The target is beta-L-arabinobiosidase (hypBA2) from Bifidobacterium longum subsp. longum.

Target sequence: TNVDSASKSTTNVAKDADVTGTTYAEKDTNYPAKNAVDGKTVMESFWGTKGSENKTDTLNIKFKDGKQKIDDIRLYFYQSSSSQTISGYAEPANYKLEYQKDDGTWAPIADQVRTPNYAGANYNRIQFTPVETTTIRVTFTPQAGMAVGVKEIEAYNT

Starting antibody Fv, numbered sequentially along each chain: VH: QVQLVQSGAEVKKPGASVKVSCKAFGYTFTGHALHWVRQAPGQGLEWVGWINPNSGNTNYAQKFQGRVTMTRDTSISTAYMELSRLRSDDTAVYYCARVYWGYDAFDIWGQGTMVTVSS VL: DIQMTQSPSSVSASVGDRVTIACRASESISSYLNWYQQRPGKAPQLLIYYASRLQSGVPSRFSGSGSGTDFTLTINSLQPEDFATYYCQQSWTYPYTFGGGTKLEIK

Here is the predicted structure of the unmutated complex.
Amino acid sequence: TNVDSASKSTTNVAKDADVTGTTYAEKDTNYPAKNAVDGKTVMESFWGTKGSENKTDTLNIKFKDGKQKIDDIRLYFYQSSSSQTISGYAEPANYKLEYQKDDGTWAPIADQVRTPNYAGANYNRIQFTPVETTTIRVTFTPQAGMAVGVKEIEAYNT
Amino acid sequence: QVQLVQSGAEVKKPGASVKVSCKAFGYTFTGHALHWVRQAPGQGLEWVGWINPNSGNTNYAQKFQGRVTMTRDTSISTAYMELSRLRSDDTAVYYCARVYWGYDAFDIWGQGTMVTVSS
Amino acid sequence: DIQMTQSPSSVSASVGDRVTIACRASESISSYLNWYQQRPGKAPQLLIYYASRLQSGVPSRFSGSGSGTDFTLTINSLQPEDFATYYCQQSWTYPYTFGGGTKLEIK
């Protein structure tokens, strides 16, 4: 089959992941990093970087069940709107995907096919040459004057 | 073959504007960010900014904010950089370059456009 | 802005030599460090991306290493065509910035 979530018993291995090491999450009581891995893509459940003084922020995802083989990451961004009480969020200008090797060093995720190629306003699917890893991280560069909100990050073996 | 082809050399007086074009061949123009980098004679490389050709969104280095405008015409796969209120220290070769997204390395460069600003 | 400091600014070497060029970032850039070669009158060309990954078509005598703030480009068994200026560039955050360059000259 050619459809990830509908085709097989695919499991989102990022759900309930350990987000320790995320660069801003520990101090933002309104939109903590765990919201990005709680299995919800609704608008109030997101990790938000508003108020961060960092030029980039990194979401760190250590899989609950240890080492996993993955080839498919899905990113869902939060967007502010005129009907929301939450302002200042838009999709990032850029995001970078890395995985942790067995020796503890980081490597880029290779051969990415992004849909869309640029950061899309909500849903982004990234397919790639499979890796086996315990941990992924994503580093976001916000658009000028905006913050990044991540509603969910999912990881699959498709 | 993937390539970026730029417009020809320009000679301008101080206070004028210049608009450099960059036409993409051999890849999906809207699928990659396009950056502009300049190099003054005998000097190193300086990042000017970038454009997302799909959305038109831009990011400019602070040094150029207010003087640079980056645009594109997706129907002809062409990006443009316009620099206004030119000064003699804007004399440089201006390059467009494609970013290999994920790593943001400049994997394809245009041939460069010499812009000379002299009275 | 992240400052990139290259050293040395120039080096004189002979064909067959091993040359090492250093690049230091003013703050951590993970491994988002790219290396370019520029021959006189030509556009830069990508050699190394993500600190250590060789661009397609680049000879294996070129290698890169490092992470965080300290990075090295190494050219083993220098060839006549390697005489050029080399630049590092960080791609961690905007504005993307370049080192000042290292001019490699034949002795």

Every complex here is modeled and every binding outcome predicted, with nothing measured.

## Design 1

Problem: If heavy-chain Asn59 to Ile and light-chain Tyr50 to Ala were made, would the antibody lose grip on the target?

Solution: No, its predicted grip tightens greatly, and both edits carry forward. Ile59, like the asparagine, only grazes the target. Ala50 gives up the tyrosine's hydrogen bond to target Glu98 and packing against Ala107 and Pro108, while new contacts form elsewhere with target Leu97 and Tyr118. Removing the ring may let the antibody settle better, though neither edit is tested alone.

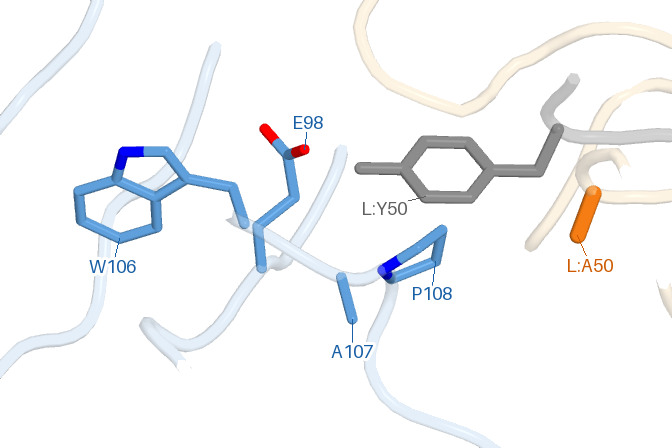
Light-chain Tyr50 to Ala, with the old side chain gray, the new one orange, and target Glu98, Trp106, Ala107 and Pro108 blue. The close-ups each come from a single predicted structure, whose polar contacts are dashed; the text follows the consensus of the predictions, so the two can differ.

## Design 2

Problem: What's the binding outcome of heavy-chain Thr30 to Ser, Trp50 to Ile, Asn52 to Phe and Tyr100 to Pro, with light-chain Arg53 to Tyr?

Solution: A large predicted reduction from the best design so far. The antibody shifts, Ile50 loses the tryptophan's packing against target Ala93, and positions 30 and 52 let go of target Tyr118. Position 100 has no stable contact either way, but proline could distort its loop. The edits are dropped.

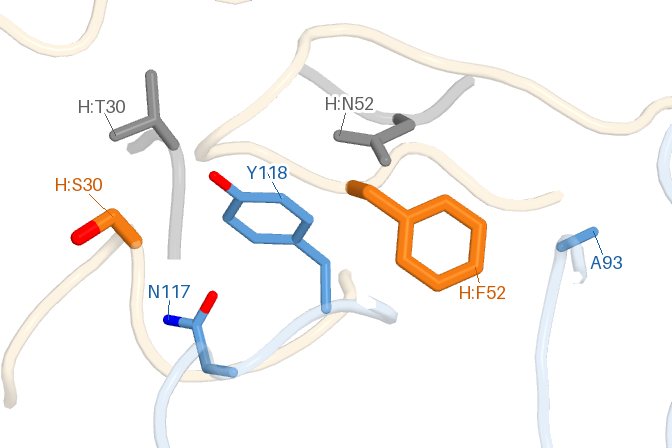
Heavy-chain Thr30 to Ser and Asn52 to Phe, with target Ala93, Asn117 and Tyr118.

## Design 3

Problem: What would you expect heavy-chain Ile59 to Met and Trp101 to Ser, with light-chain Tyr32 to Val, to do to binding strength?

Solution: Probably weaken it, the prediction says, so none is kept. Met59 gains packing against target Gln143, and Ser101 a hydrogen bond to target Asn117. However, Val32 reaches only target Lys96, whereas the tyrosine also covers Glu98 and Pro108 and bonds to the Leu97 backbone. That loss may outweigh the gains.

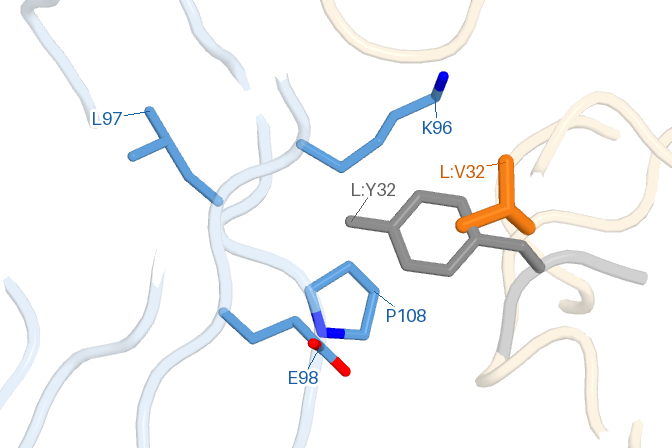
Light-chain Tyr32 to Val, with target Lys96, Leu97, Glu98 and Pro108.

## Design 4

Problem: Rate heavy-chain Ile59 to Asn, Val99 to Ile, Tyr100 to Trp, Trp101 to Tyr and Gly102 to Ala: helps, hurts, or neutral?

Solution: Helps slightly in the prediction, and all five carry forward. Where Trp101 only skims the surface, Tyr101 rests against target Asn94, Asn117 and Tyr118, with its backbone bonding to Asn94. Ala102 adds packing against target Gln112, while positions 59, 99 and 100 make little or no contact. A closer-fitting loop plausibly explains the small gain.

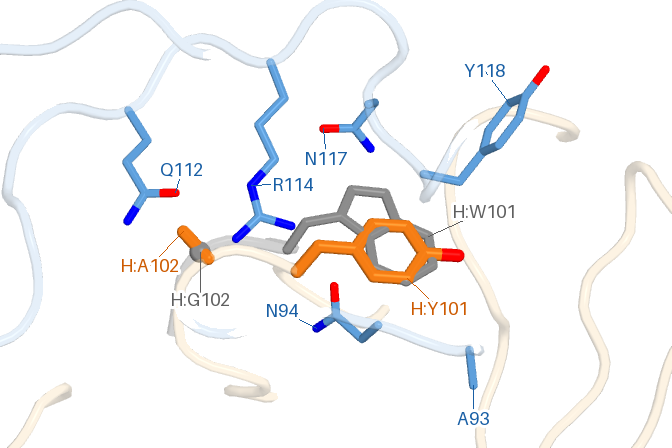
Heavy-chain Trp101 to Tyr and Gly102 to Ala, with target Asn94, Gln112, Asn117 and Tyr118.

## Design 5

Problem: Should you expect heavy-chain His32 to Tyr and Tyr101 to His, with light-chain Thr93 to Asp, to leave binding intact or change it?

Solution: Expect a change for the worse, so the best design so far stands. Tyr32 adds packing against target Asn117, but His101 no longer packs against target Asn94. Asp93 turns a packing contact with target Lys55 into a salt bridge, which may not repay the cost of stripping water from both charges.

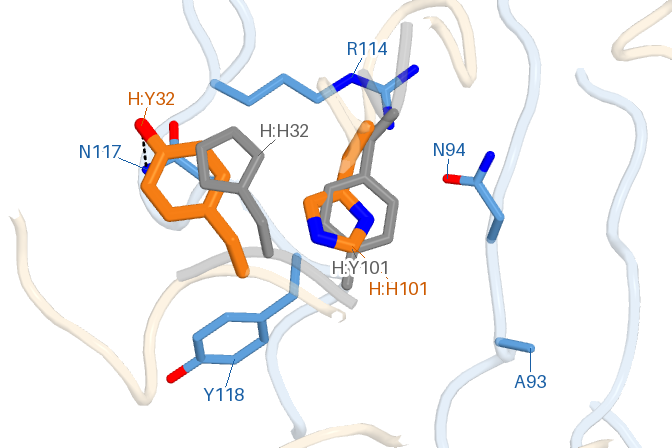
Heavy-chain Tyr101 to His and His32 to Tyr, with target Asn94, Asn117 and Tyr118.

## Design 6

Problem: What do heavy-chain Ile99 to Val and light-chain Thr93 to Ile do to binding?

Solution: Nothing notable; predicted binding holds steady, and neither is kept. Position 99 still lacks a stable contact, and Ile93 merely brushes target Lys55, which the threonine packs against. The heavy chain gains backbone hydrogen bonds to target Tyr118 but loses bonds to Asn94 and Asn117, apparently an even trade.

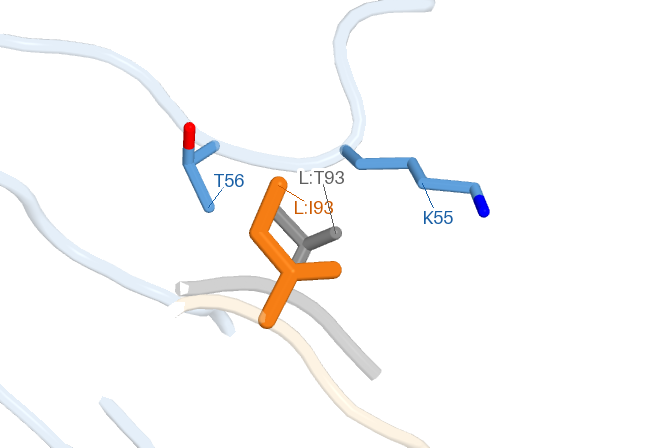
Light-chain Thr93 to Ile, with target Lys55 and Thr56.

## Design 7

Problem: Would a variant with heavy-chain His32 to Tyr, Ser55 to Arg and Tyr101 to His lose grip on the target?

Solution: Yes, its modeled grip loosens, and it is set aside. Unlike the serine, Arg55 reaches target Glu91 and forms a salt bridge. But Tyr32 swaps a hydrogen bond to target Asn117 for packing, and His101 loses packing against target Asn94. Heavy-chain Trp50, Asn54 and Asn57 also lose contacts, suggesting that the bridge comes at a cost to its own loop.

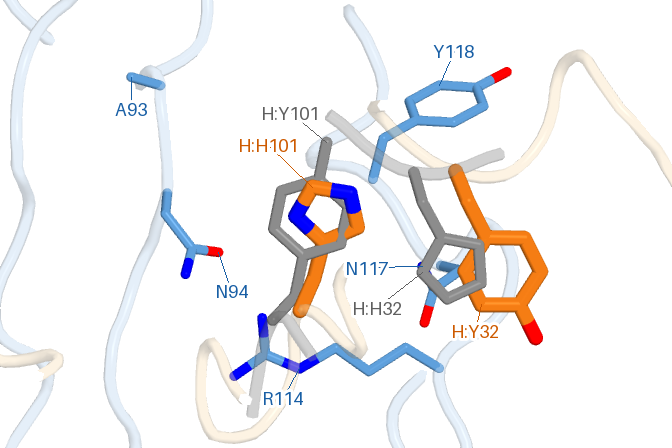
Heavy-chain Tyr101 to His and His32 to Tyr, with target Asn94, Arg114, Asn117 and Tyr118.

## Design 8

Problem: What's the binding outcome of heavy-chain Asn54 to Tyr, Asn57 to Trp and Tyr101 to Val?

Solution: No meaningful predicted shift, so the best design so far stays. Val101 holds only target Asn117, giving up Asn94 and Tyr118. Tyr54 maintains packing against target Tyr118, while Trp57 lies against target Gln143 and hydrogen-bonds to Glu91 instead. These larger rings may offset the smaller valine.

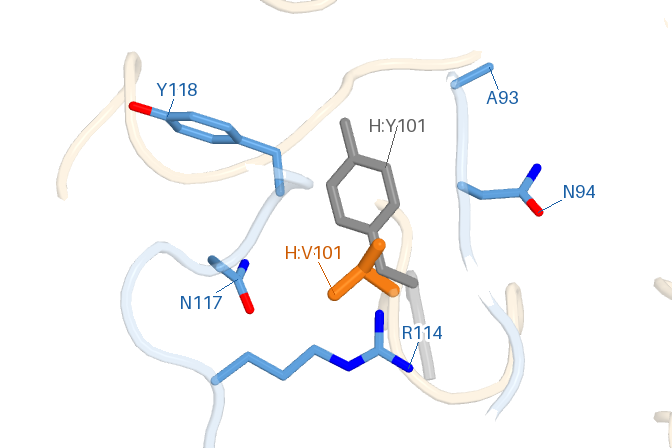
Heavy-chain Tyr101 to Val, with target Asn94, Asn117 and Tyr118.

## Design 9

Problem: What would you expect heavy-chain Ile99 to Val and Tyr101 to Asn to do to binding strength, if anything?

Solution: They are predicted to weaken it greatly, and both are dropped. Small, polar Asn101 loses all the tyrosine's contacts with target Asn94, Asn117 and Tyr118. Val99 has no stable contact and is tolerated in Design 6, so lost packing at 101 is the likelier cause.

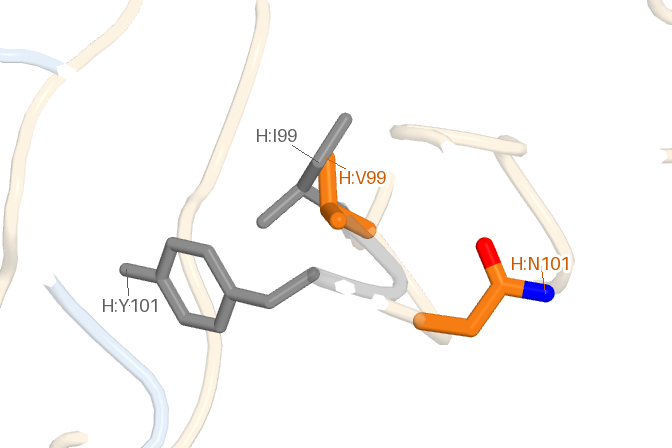
Heavy-chain Tyr101 to Asn and Ile99 to Val, with the old binder laid onto the new pose and no target residue close enough to draw.

## Design 10

Problem: Rate heavy-chain Gly31 to Ser, His32 to Tyr, Ala33 to Phe and Tyr101 to His, with light-chain Arg53 to Trp: helps, hurts, or neutral?

Solution: Helps, as predicted binding improves, and all five carry forward. Phe33 reaches target Tyr118, which the alanine does not. Trp53 exchanges a salt bridge with target Asp111 for packing against nonpolar Pro108 and Ala110. Positions 31 and 32 lose hydrogen bonds to target Asn117, though Tyr32 packs there. His101 stays against target Asn117 and Tyr118, its backbone bond moving from Asn94 to Arg114.

Tyr32 and His101 also appear in Designs 5 and 7, which fare worse. The gain therefore probably depends on the accompanying edits, although none is isolated.

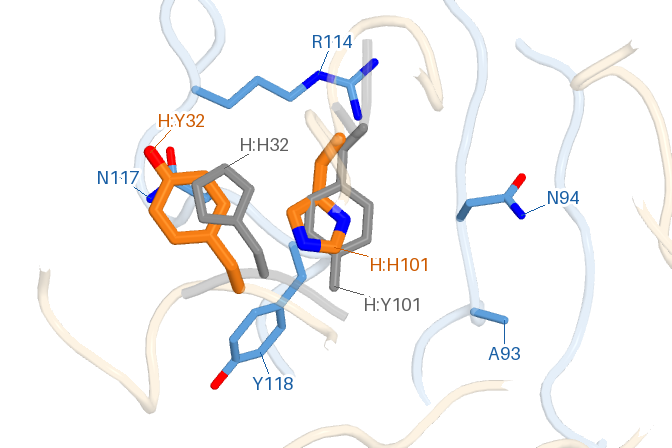
Heavy-chain Tyr101 to His and His32 to Tyr, with target Asn94, Arg114, Asn117 and Tyr118.

## Design 11

Problem: Should you expect light-chain Trp92 to Gln to leave binding intact, or change it?

Solution: Expect it to stay intact; the edit is not kept. The tryptophan lies against target Lys96 and Thr139 and bonds to Lys96 through its backbone, while glutamine only grazes Lys96 and Thr141. Those contacts seem dispensable, or are offset by new ones elsewhere with target Lys55 and Asn117.

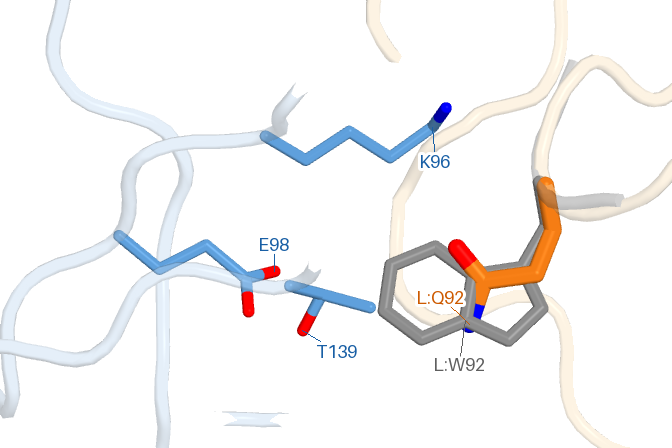
Light-chain Trp92 to Gln, with target Lys96, Glu98 and Thr139.

## Design 12

Problem: What does heavy-chain Phe33 to Trp do to binding?

Solution: Nothing notable; computed binding holds steady, and Phe33 stays. Trp33 retains target Tyr118 and adds Ala93, but heavy-chain Trp50 loses its own contact with Ala93. The larger ring seems simply to take over a neighbor's job.

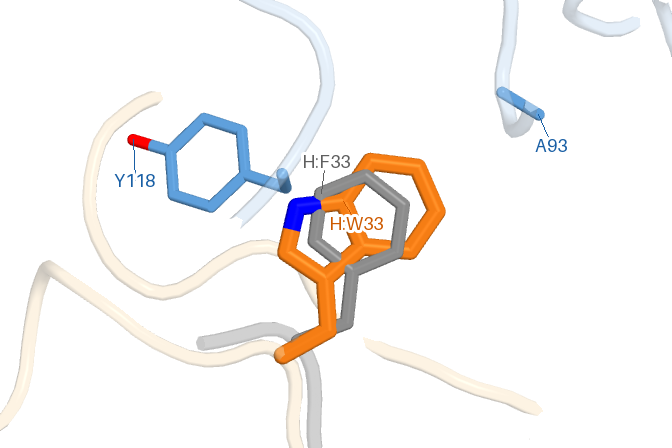
Heavy-chain Phe33 to Trp, with target Ala93 and Tyr118.

## Design 13

Problem: If the heavy-chain Asn52 to His variant were made, would it lose grip on the target?

Solution: No, its predicted grip stays about the same, and Asn52 remains. Histidine turns a glancing contact with target Tyr118 into packing, joined by heavy-chain Pro53, while light-chain Trp92 loses its backbone bond to target Lys96. Tyr118 may already be covered well enough.

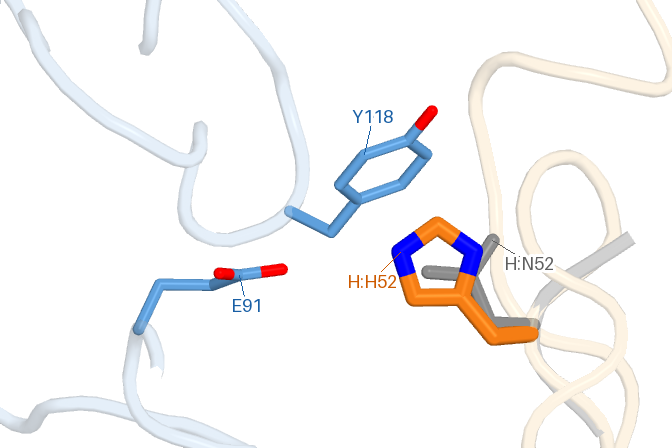
Heavy-chain Asn52 to His, with target Glu91 and Tyr118.

## Design 14

Problem: What's the binding outcome of heavy-chain Asn52 to His and Asn57 to Arg, with light-chain Trp53 to Arg?

Solution: No meaningful predicted shift, and none is kept. His52 again rests against target Tyr118. Arg57 preserves the hydrogen bond to target Gln143 and adds a salt bridge to Glu91. Arg53 still lies against target Ala110 but trades Pro108 for a salt bridge to Asp111. Contacts lost elsewhere with target Ala93, Arg114 and Tyr118 may cancel any gain.

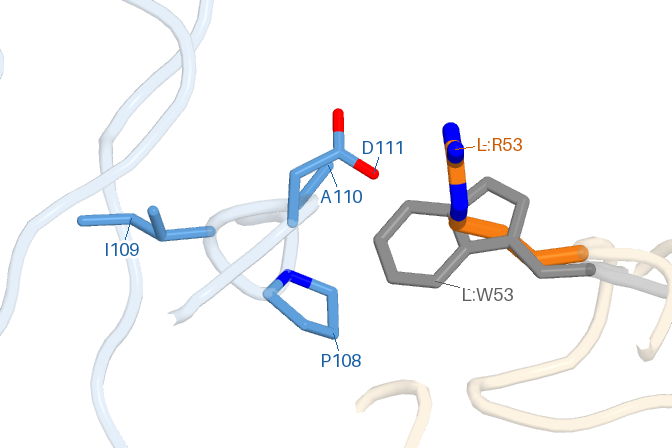
Light-chain Trp53 to Arg, with target Pro108, Ile109, Ala110 and Asp111.

## What the predictions favor

Design 10 is the best overall, predicted to bind far better than the starting antibody.

Its sequence: VH: QVQLVQSGAEVKKPGASVKVSCKAFGYTFTSYFLHWVRQAPGQGLEWVGWINPNSGNTNYAQKFQGRVTMTRDTSISTAYMELSRLRSDDTAVYYCARIWHAYDAFDIWGQGTMVTVSS VL: DIQMTQSPSSVSASVGDRVTIACRASESISSYLNWYQQRPGKAPQLLIYAASWLQSGVPSRFSGSGSGTDFTLTINSLQPEDFATYYCQQSWTYPYTFGGGTKLEIK

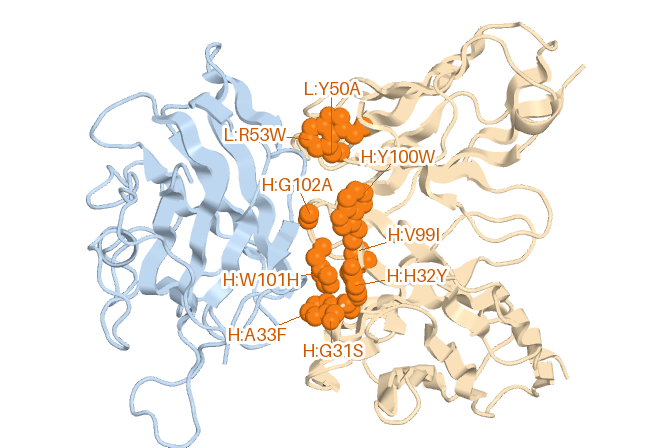
The whole final complex, with the target pale blue, the binder pale orange and side chains that differ from the start as orange spheres.

On the heavy chain, the predictions favor rings against target Asn117 and Tyr118: Phe or Trp at 33, and Tyr or, with suitable neighbors, His at 101. In the best model, Ala102 and Tyr103 cover target Gln112, Trp50 meets target Ala93, and Asp104 pairs with target Lys96.

On the light chain, they favor a small residue at 50 and a tyrosine at 32 spanning target Lys96, Glu98 and Pro108. Position 53 accommodates Trp or Arg, and 92 accommodates Trp or Gln. Tyr94 and Tyr96, never edited, supply hydrogen bonds to target Asn94.

Most of these preferences are inferred from grouped edits. With that caution, the predictions argue against small polar residues at heavy-chain 101, shrinking light-chain Tyr32, or combining a smaller heavy-chain residue 50 with proline at 100. They also give no reason to chase extra salt bridges, since no design whose edited residues add one improves on the best design so far.